Minibinder mutations at a histidine kinase surface

The target is a histidine kinase from an unclassified Pseudoclavibacter, and the sequence used here may cover just one domain.

Target sequence: MLDAPQRDSEPLSALEEVLGTAVSEMVSAALEYAPQVDEVLIYFSNENGTRTADVAYVQNGTLLTKDHVEAPDTSSAMKRALLKFIVSQVGRIQASVDSAHPIPTAGRIRYAVATRSVDMDLTPTPELTDYQVSPSDKFQEWLQQVAP

Starting minibinder, 94 residues: GEEELQKIAKEAQDEAKKLYKKPNELTKLLDDFVAGKLTNAEMAEKGADQMEFVQIDFYDQKEEDEEVTDEDEARIYIVKSLLWRVTVLSKQLA

In silico complex, binder last:
């Protein structure tokens, strides 16, 4: 079971520390891409031997994908770099655990800029088992659940 | 199996060609796989790399002020679905 990092009361597990670091890096990269936003929303999938990621934002109260958010450089090169970086952080988590302990198969991260708070919903439960449902379906489903 | 994979790959190839105005990395990947130039393992790896770029590359080809139609949105969804199926089935059969 993966929990938010505990602060000041007991040492974090090696996995919790790597998770915290990786999530911080993902959020930082997402904010570098779109610096003037209220929230960052990051989805990743690590299932069926495949890692994918996508990002959305709340900007001026509106939920927008990385393609529609107002940002300094929204070129395809920048978007590719952002998503590849996020995927690399999922790989970082996997490299840090022994092979007997599965990493999350999906993650849904929300970062609120004003409060500097992170909300992580990580699951080890497969969501894509019959390949009729894609990571894009799950991302869109999540965005619909959190849309105002 | 392999017969289902080939059918889905051909469908993905056709839909991607309808989606994009110009060839891109994804259309070339699918062309190469349908032509037998890639192993299933290579297709699975490269397909996974392309999953998050389908929509990005579509918007990259749009002209300023060109509208995205309902047909475009549906085809983006179809291409993403087919690419995912090719990617996973290729991995399973690798």
């Amino acid at each position: 079971m993966l929990d938010a990092p505990q602060r000041d009361s007991e040492p974090l597990s090696a996995l919790e520390e790597v998770l915290g670091t990786a999530v911080s890096e993902m959020v930082s990269a997402a904010l570098e891409y779109a610096p003037q936003v209220d929230e960052v929303l990051i989805y990743f999938s690590n299932e069926n031997g495949t890692r994918t990621a996508d990002v959305a934002y709340v900007q001026n109260g509106t939920l927008l994908t990385k393609d529609h958010v107002e940002a300094p450089d929204t070129s395809s090169a920048m978007k590719r770099a952002l998503l590849k970086f996020i995927v690399s952080q999922v790989g970082r988590i996997q490299a840090s655990v022994d092979s007997a302990h599965p990493i999350p198969t999906a993650g849904r991260i929300r970062y609120a800029v004003a409060t500097r708070s992170v909300d992580m919903d990580l699951t080890p439960t497969p969501e894509l088992t019959d390949y009729q449902v894609s990571p894009s379906d799950k991302f869109q489903e999540w965005l619909q659940q959190v849309a105002p | 199996g392999e017969e289902e994979l080939q059918k889905i790959a051909k469908e993905a190839q056709d839909e991607a060609k309808k989606l994009y105005k110009k060839p891109n990395e994804l259309t070339k990947l699918l062309d190469d796989f349908v032509a037998g130039k890639l192993t299933n393992a290579e297709m699975a790896e490269k397909g996974a790399d392309q999953m998050e770029f389908v929509q990005i590359d579509f918007y990259d080809q749009k002209e300023e002020d060109e509208e995205v139609t309902d047909e475009d949105e549906a085809r983006i969804y179809i291409v993403k679905s087919l690419l995912w199926r090719v990617t996973v089935l290729s991995k399973q059969l690798a």

The site spans a target helix bearing Arg80, Leu83 and Lys84, strand and loop residues around Thr50 and Asp67, and a loop around Tyr131. The binder's third helix lays Glu52, Phe53 and Ile56 against the target helix, while its fourth brings Trp84, Arg85 and Val88 to the Tyr131 loop. All structures and outcomes here are computed predictions, not laboratory measurements.

With the starting design as the baseline, the model says F53R, I56Q and Q92F together weaken the interface. Binder Phe53 originally rests on target Arg80, Leu83 and Lys84, and Ile56 on Lys66, Ser76 and Lys79, while Gln92 has no steady partner. The mutant cannot be placed reliably. Losing nonpolar packing and adding positive charge beside basic residues may both hurt.

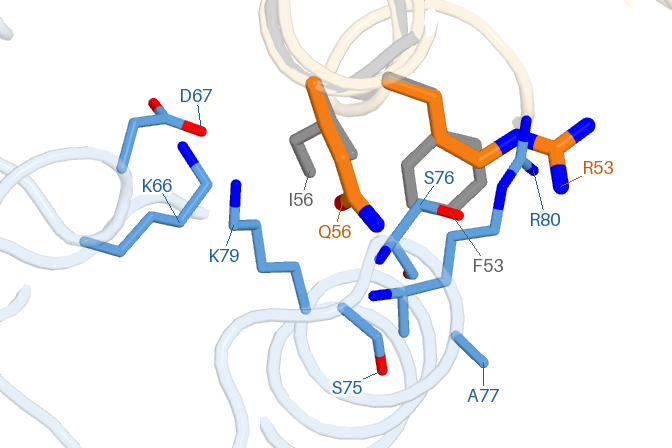
I56Q and F53R laid onto the baseline pose near target Lys66, Ser76, Lys79 and Arg80, with old side chains gray, new ones orange and target residues blue. These views use one predicted model apiece and draw its polar contacts as dashes; only those that persist from model to model count as bonds in the text.

If Y59S and W84F are introduced, the predicted verdict for binding is impairment. In the baseline, binder Tyr59 leans on target His68, and Trp84 sits among target Thr50, Leu128, Tyr131, Ser134 and Pro135, hydrogen bonding to the Val133 backbone. No dependable pose emerges. Phenylalanine is smaller than tryptophan and lacks its ring NH, a plausible cost, though the two mutations are not separated.

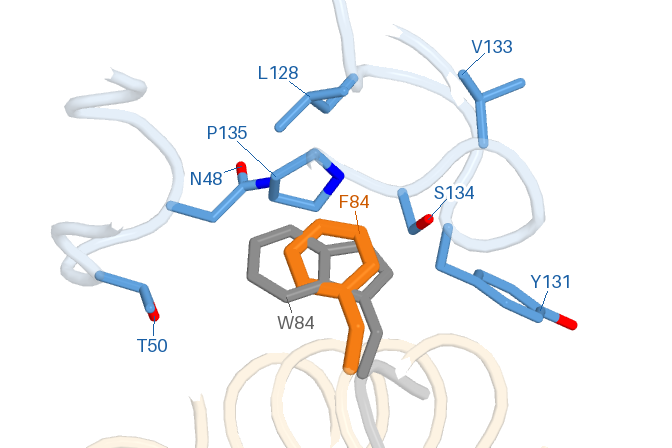
W84F among target Thr50, Leu128, Tyr131, Val133 and Pro135.

The mutant carrying F53E, W84V and T87H behaves in the prediction as a severely compromised binder. It gives up the aromatic rings of binder Phe53 and Trp84, which cover different parts of the site, whereas Thr87 only grazes target Thr50. Its placement is uncertain, but valine seems far too small to fill the space tryptophan leaves.

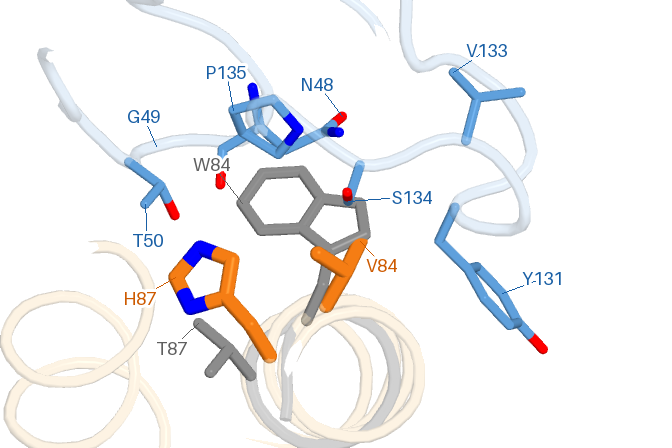
W84V and T87H laid onto the baseline pose near target Asn48, Thr50, Tyr131 and Pro135.

The model says D57E leaves the interface about as strong as before. Binder Asp57 forms a salt bridge with target Arg80, and glutamate keeps it. The flexible arginine presumably accommodates the longer acid. With no clear gain, the baseline keeps Asp57.

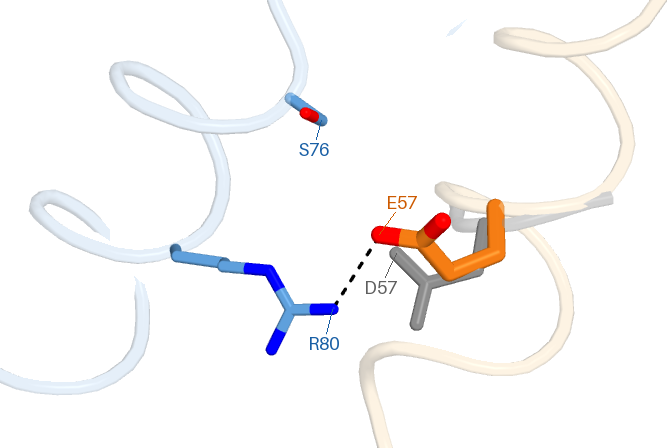
D57E beside target Ser76 and Arg80.

If E52A, Y59Q and L89I are introduced, binding is expected to suffer. Beforehand, binder Glu52 lies against target Leu83, Tyr59 meets His68, and Leu89 just reaches Tyr131. Alanine would shorten the reach toward Leu83 and glutamine removes a ring, but without a trustworthy pose the loss cannot be assigned to one mutation.

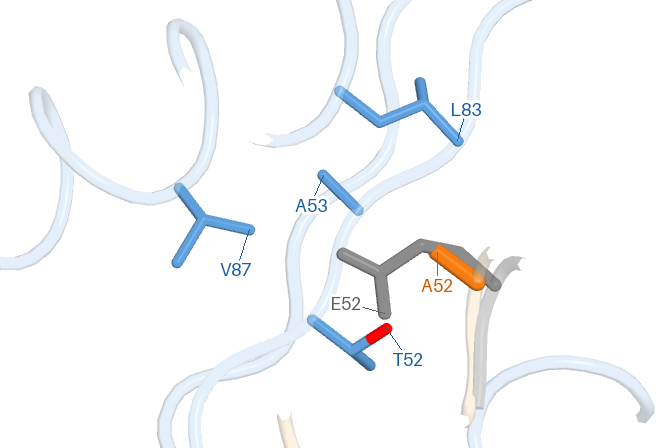
E52A near target Thr52, Leu83 and Val87.

Mutant Y59N is predicted to behave much like the baseline. Binder residue 59 exchanges packing on target His68 for a hydrogen bond to Asp67, and binder Ile56 gains contact with target Arg80. Meanwhile, binder Glu4, Glu25 and Phe53 lose their links to target Tyr131, Arg80 and Leu83, respectively. Gains and losses appear to cancel, and Tyr59 stays.

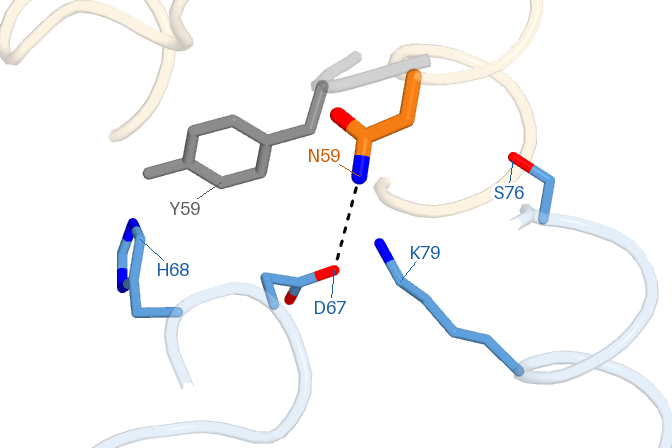
Y59N beside target Asp67, His68, Ser76 and Lys79.

The model says E52F strengthens the interface. Where the binder's glutamate meets only target Leu83, phenylalanine covers Leu83, Lys84 and Val87, probably making better use of this partly nonpolar helix face. The pose shifts: binder Met51 gains target Thr50, Ile56 takes over from Phe53 against target Arg80 and Leu83, and binder Glu25 loses its salt bridge to Arg80. This mutant becomes the baseline.

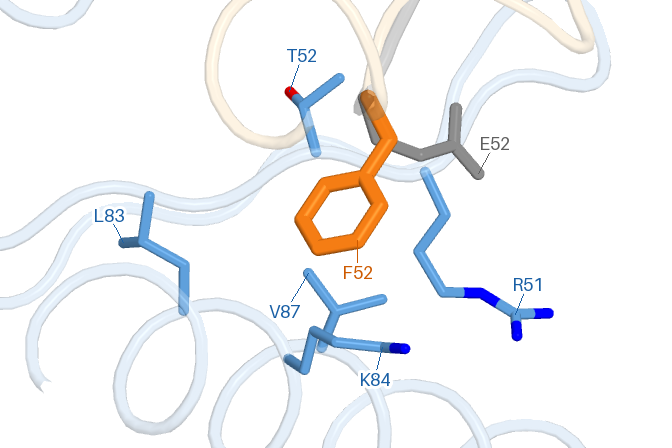
E52F near target Leu83, Lys84 and Val87, with the old binder laid onto the new pose.

If A48Q and V68A are added, the computed verdict for binding is impairment. Binder Gln48 settles against target Thr50, which alanine only brushes, but shortening binder Val68 removes its contact with target Asp67. Binder Tyr59 also loses the hydrogen bond it makes to Asp67 in the baseline, and packing along the third helix reshuffles. The looser hold around Asp67 may outweigh the gain.

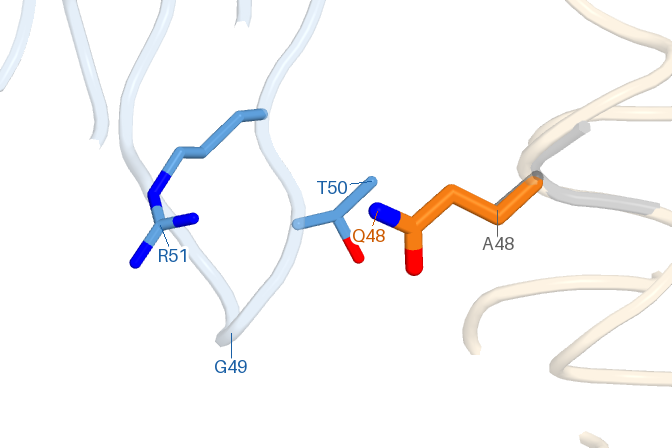
A48Q near target Gly49, Thr50 and Arg51, with the old binder laid onto the new pose.

Mutant Q55W is modelled as a much poorer binder. In the baseline, binder Gln55 rests on target Leu83, and with tryptophan there the complex has no convincing arrangement. The large ring may be hard to fit among the current neighboring side chains, though no contacts are available to confirm this.

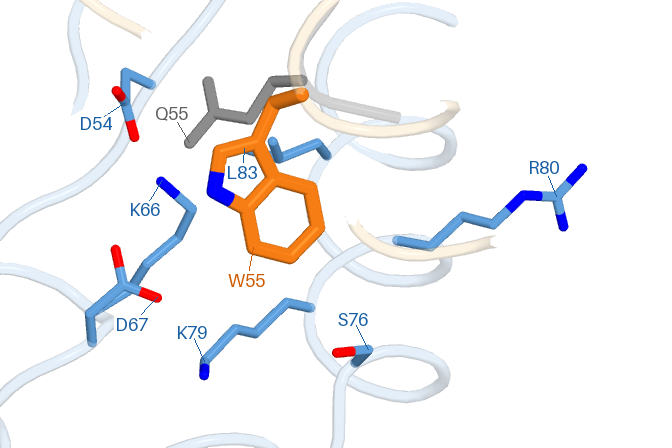
Q55W laid onto the baseline pose among target Asp54, Lys66, Asp67 and Leu83.

The model says E73Y with Y77L greatly weakens the interface. Binder Glu73 hydrogen bonds to target His68, despite lying near the like charge of Asp67. Binder Tyr77 lies along target Ser136, Asp137 and Gln140 and hydrogen bonds to Asp137. The mutant's pose is unresolved, and any relief of repulsion apparently fails to repay the disruption of these polar contacts.

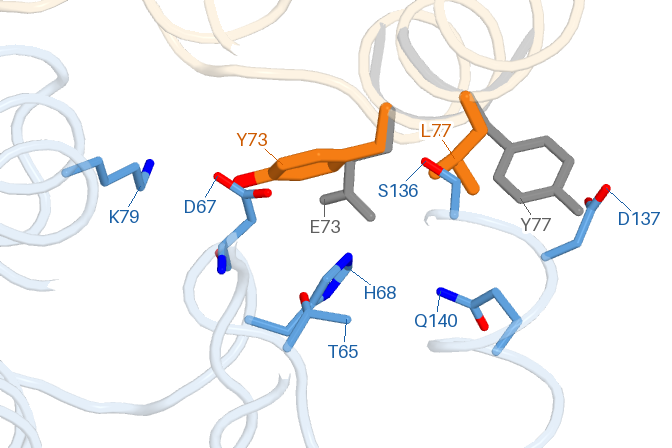
Y77L and E73Y laid onto the baseline pose near target Asp67, His68, Asp137 and Gln140.

If D60M and R85N are introduced, the prediction is a large loss of binding. Binder Asp60 makes a salt bridge with target Arg80 in the baseline, and Arg85 lies against target Tyr131 and Gln132. Methionine cannot pair charges and asparagine has much less reach than arginine, so either could explain why no reliable pose is found.

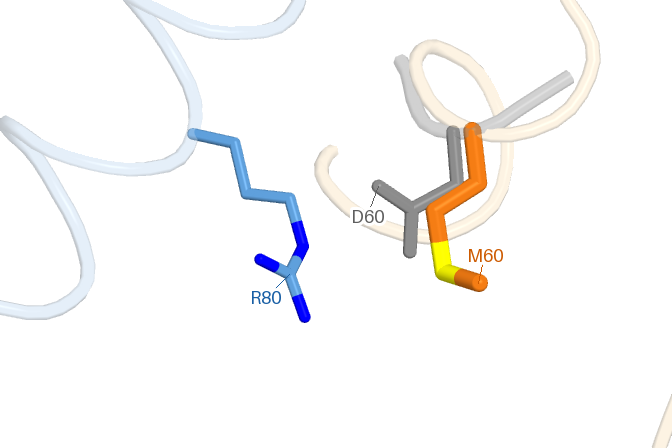
D60M laid onto the baseline pose beside target Arg80.

The mutant with E73D and R85K behaves as a badly compromised binder in the model. Both mutations preserve charge, yet the binder's position becomes uncertain. This suggests that geometry matters at one or both positions: aspartate may fall short of target His68, and lysine lacks the flat guanidinium group that arginine can present to target Tyr131 and Gln132.

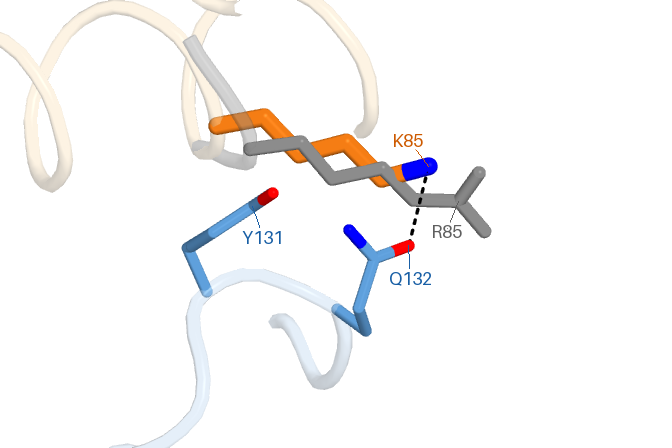
R85K beside target Tyr131 and Gln132.

The model says R85V with L89M weakens the interface sharply. Binder Arg85 and Leu89 both lean on target Tyr131, so the mutations alter neighboring supports of one ring. The new contacts cannot be read with confidence, but short, branched valine is unlikely to match arginine's reach and is also less comfortable in a helix.

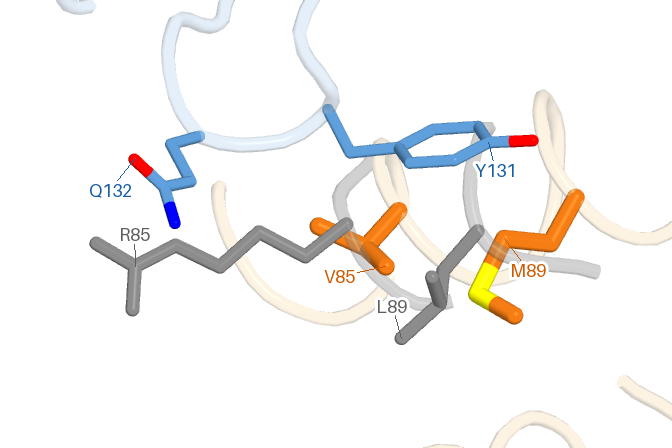
R85V and L89M beside target Tyr131 and Gln132.

If E73H, V88A and L89I are introduced, the expected result is severely impaired binding. Histidine replaces the binder acid that bonds to target His68, alanine trims a side chain touching target Asn48 and Tyr131, and isoleucine reshapes another Tyr131 contact. With two regions disturbed and no credible pose, the individual costs remain unknown.

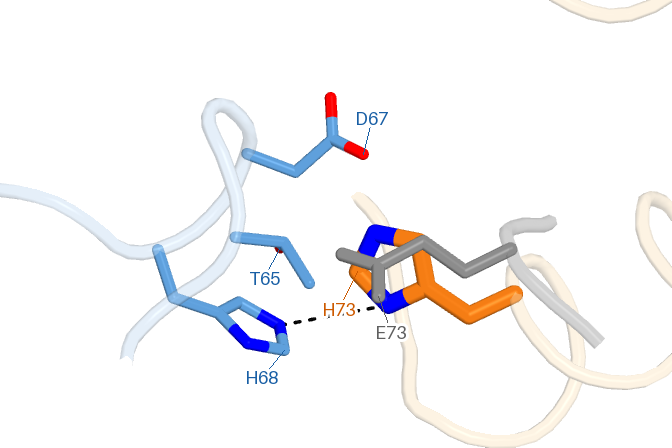
E73H near target Thr65, Asp67 and His68.

The mutant with R85S and Q92R is predicted to bind far less well. Serine is probably too short to replace binder Arg85 against target Tyr131 and Gln132. A new arginine at binder position 92, where glutamine only skims target Thr129 and Tyr131, evidently does not compensate, and the model finds no firm placement.

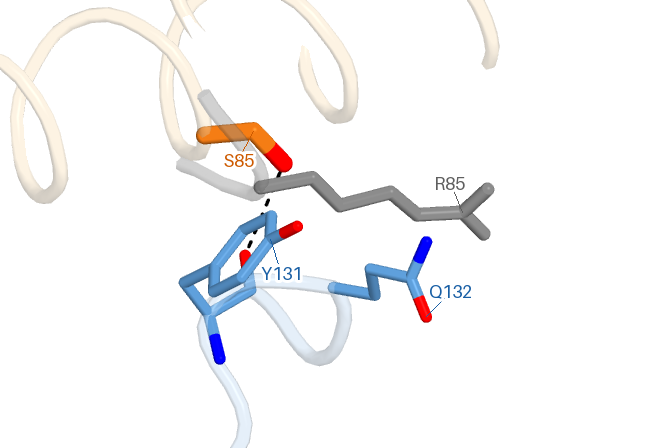
R85S beside target Tyr131 and Gln132.

The model says Q55W, Y77R and K80G together strengthen the interface. Binder Trp55 keeps the contact with target Leu83, adds Lys66 and Asp67, and hydrogen bonds to Asp54. Binder Arg77 retains only target Gln140 from tyrosine's partners, and Gly80 drops lysine's faint contact with target Asp54 and Ser136. Elsewhere, binder Ser81 gains a hydrogen bond to target Ser134. Since Q55W alone fares very poorly, its value depends on its companions; perhaps removing binder Lys80 clears room near Asp54. All three mutations enter the baseline.

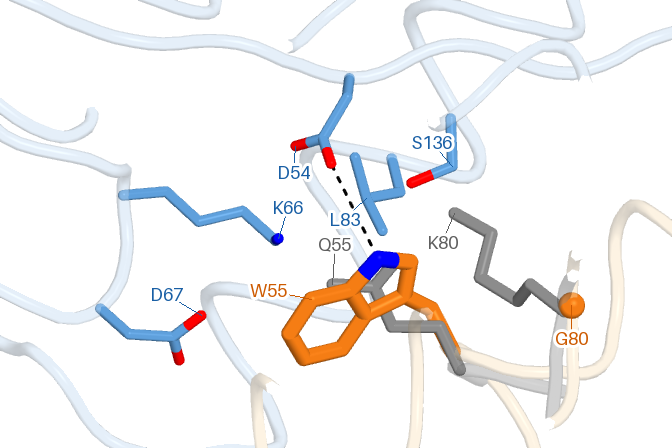
Q55W and K80G among target Asp54, Lys66, Asp67, Leu83 and Ser136.

If F52E and V88Q are introduced, the predicted verdict for binding is a large improvement. The restored binder Glu52 gives up target Leu83 and Lys84, keeps Val87, and forms a salt bridge with Arg51 that the starting design lacks. Binder Gln88 preserves valine's contact with target Tyr131 and adds a hydrogen bond to Asn48, while binder Trp84 leaves Asn48 and gains a bond to the Tyr131 backbone. With Trp55 covering Leu83, phenylalanine may no longer be needed, although neither mutation can be credited alone. Both are carried forward.

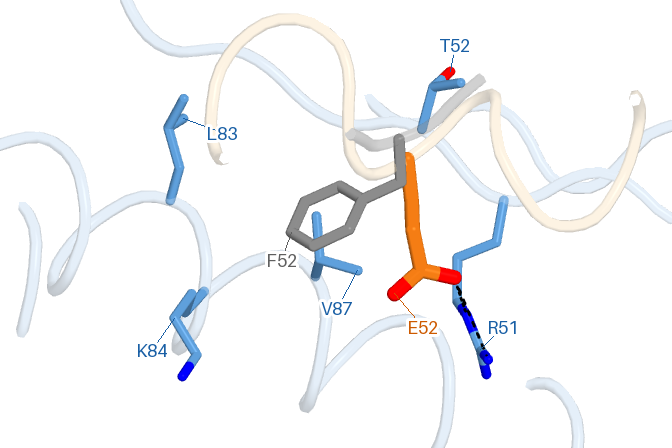
F52E near target Arg51, Leu83, Lys84 and Val87.

The mutant with E64D and V68I is modelled as roughly equivalent to the baseline. Both are conservative changes in a binder loop. Residue 64 stays at the fringe near target Ser75, and isoleucine meets target Asp67 as valine does. Binder Glu73 loses a hydrogen bond to target Thr65 with little apparent effect, and the baseline is retained.

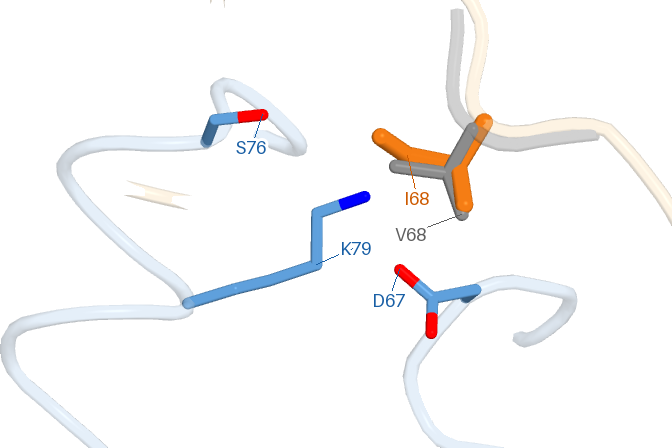
V68I near target Asp67, Ser76 and Lys79.

The best design overall carries Q55W, Y77R, K80G and V88Q, with position 52 back at glutamate. Its interface is confidently predicted and rates far above that of the starting design.

Final sequence: GEEELQKIAKEAQDEAKKLYKKPNELTKLLDDFVAGKLTNAEMAEKGADQMEFVWIDFYDQKEEDEEVTDEDEARIRIVGSLLWRVTQLSKQLA

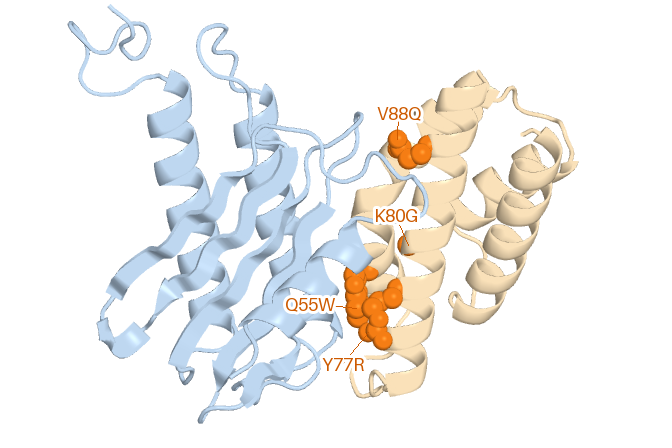
The whole final complex, with the target pale blue, the binder pale orange and side chains that differ from the start shown as orange spheres.

The predictions favor a binder that combines broad packing with hydrogen bonds on both helices. On the third, that means Trp55 reaching target Asp54, nonpolar Met51 and Ile56, and acids at 52 and 60 facing target Arg51 and Arg80. Tyr59 packs widely in the final design, although asparagine is tolerated there in the starting one. On the fourth helix, they favor Trp84, Arg85 and Leu89 around target Tyr131, an amide at 88 for target Asn48, and Glu73 toward target Thr65 and His68.

The predictions argue against shrinking binder Trp84 or replacing Arg85 or Glu73, even with the same charge, though all of that evidence comes from combined mutations. Conservative changes at binder positions 57, 64 and 68 offer little. Context matters at 52 and 55: phenylalanine at 52 helps the starting design but is absent from the best one, and Trp55 is favored together with Arg77 and Gly80 but strongly disfavored on its own.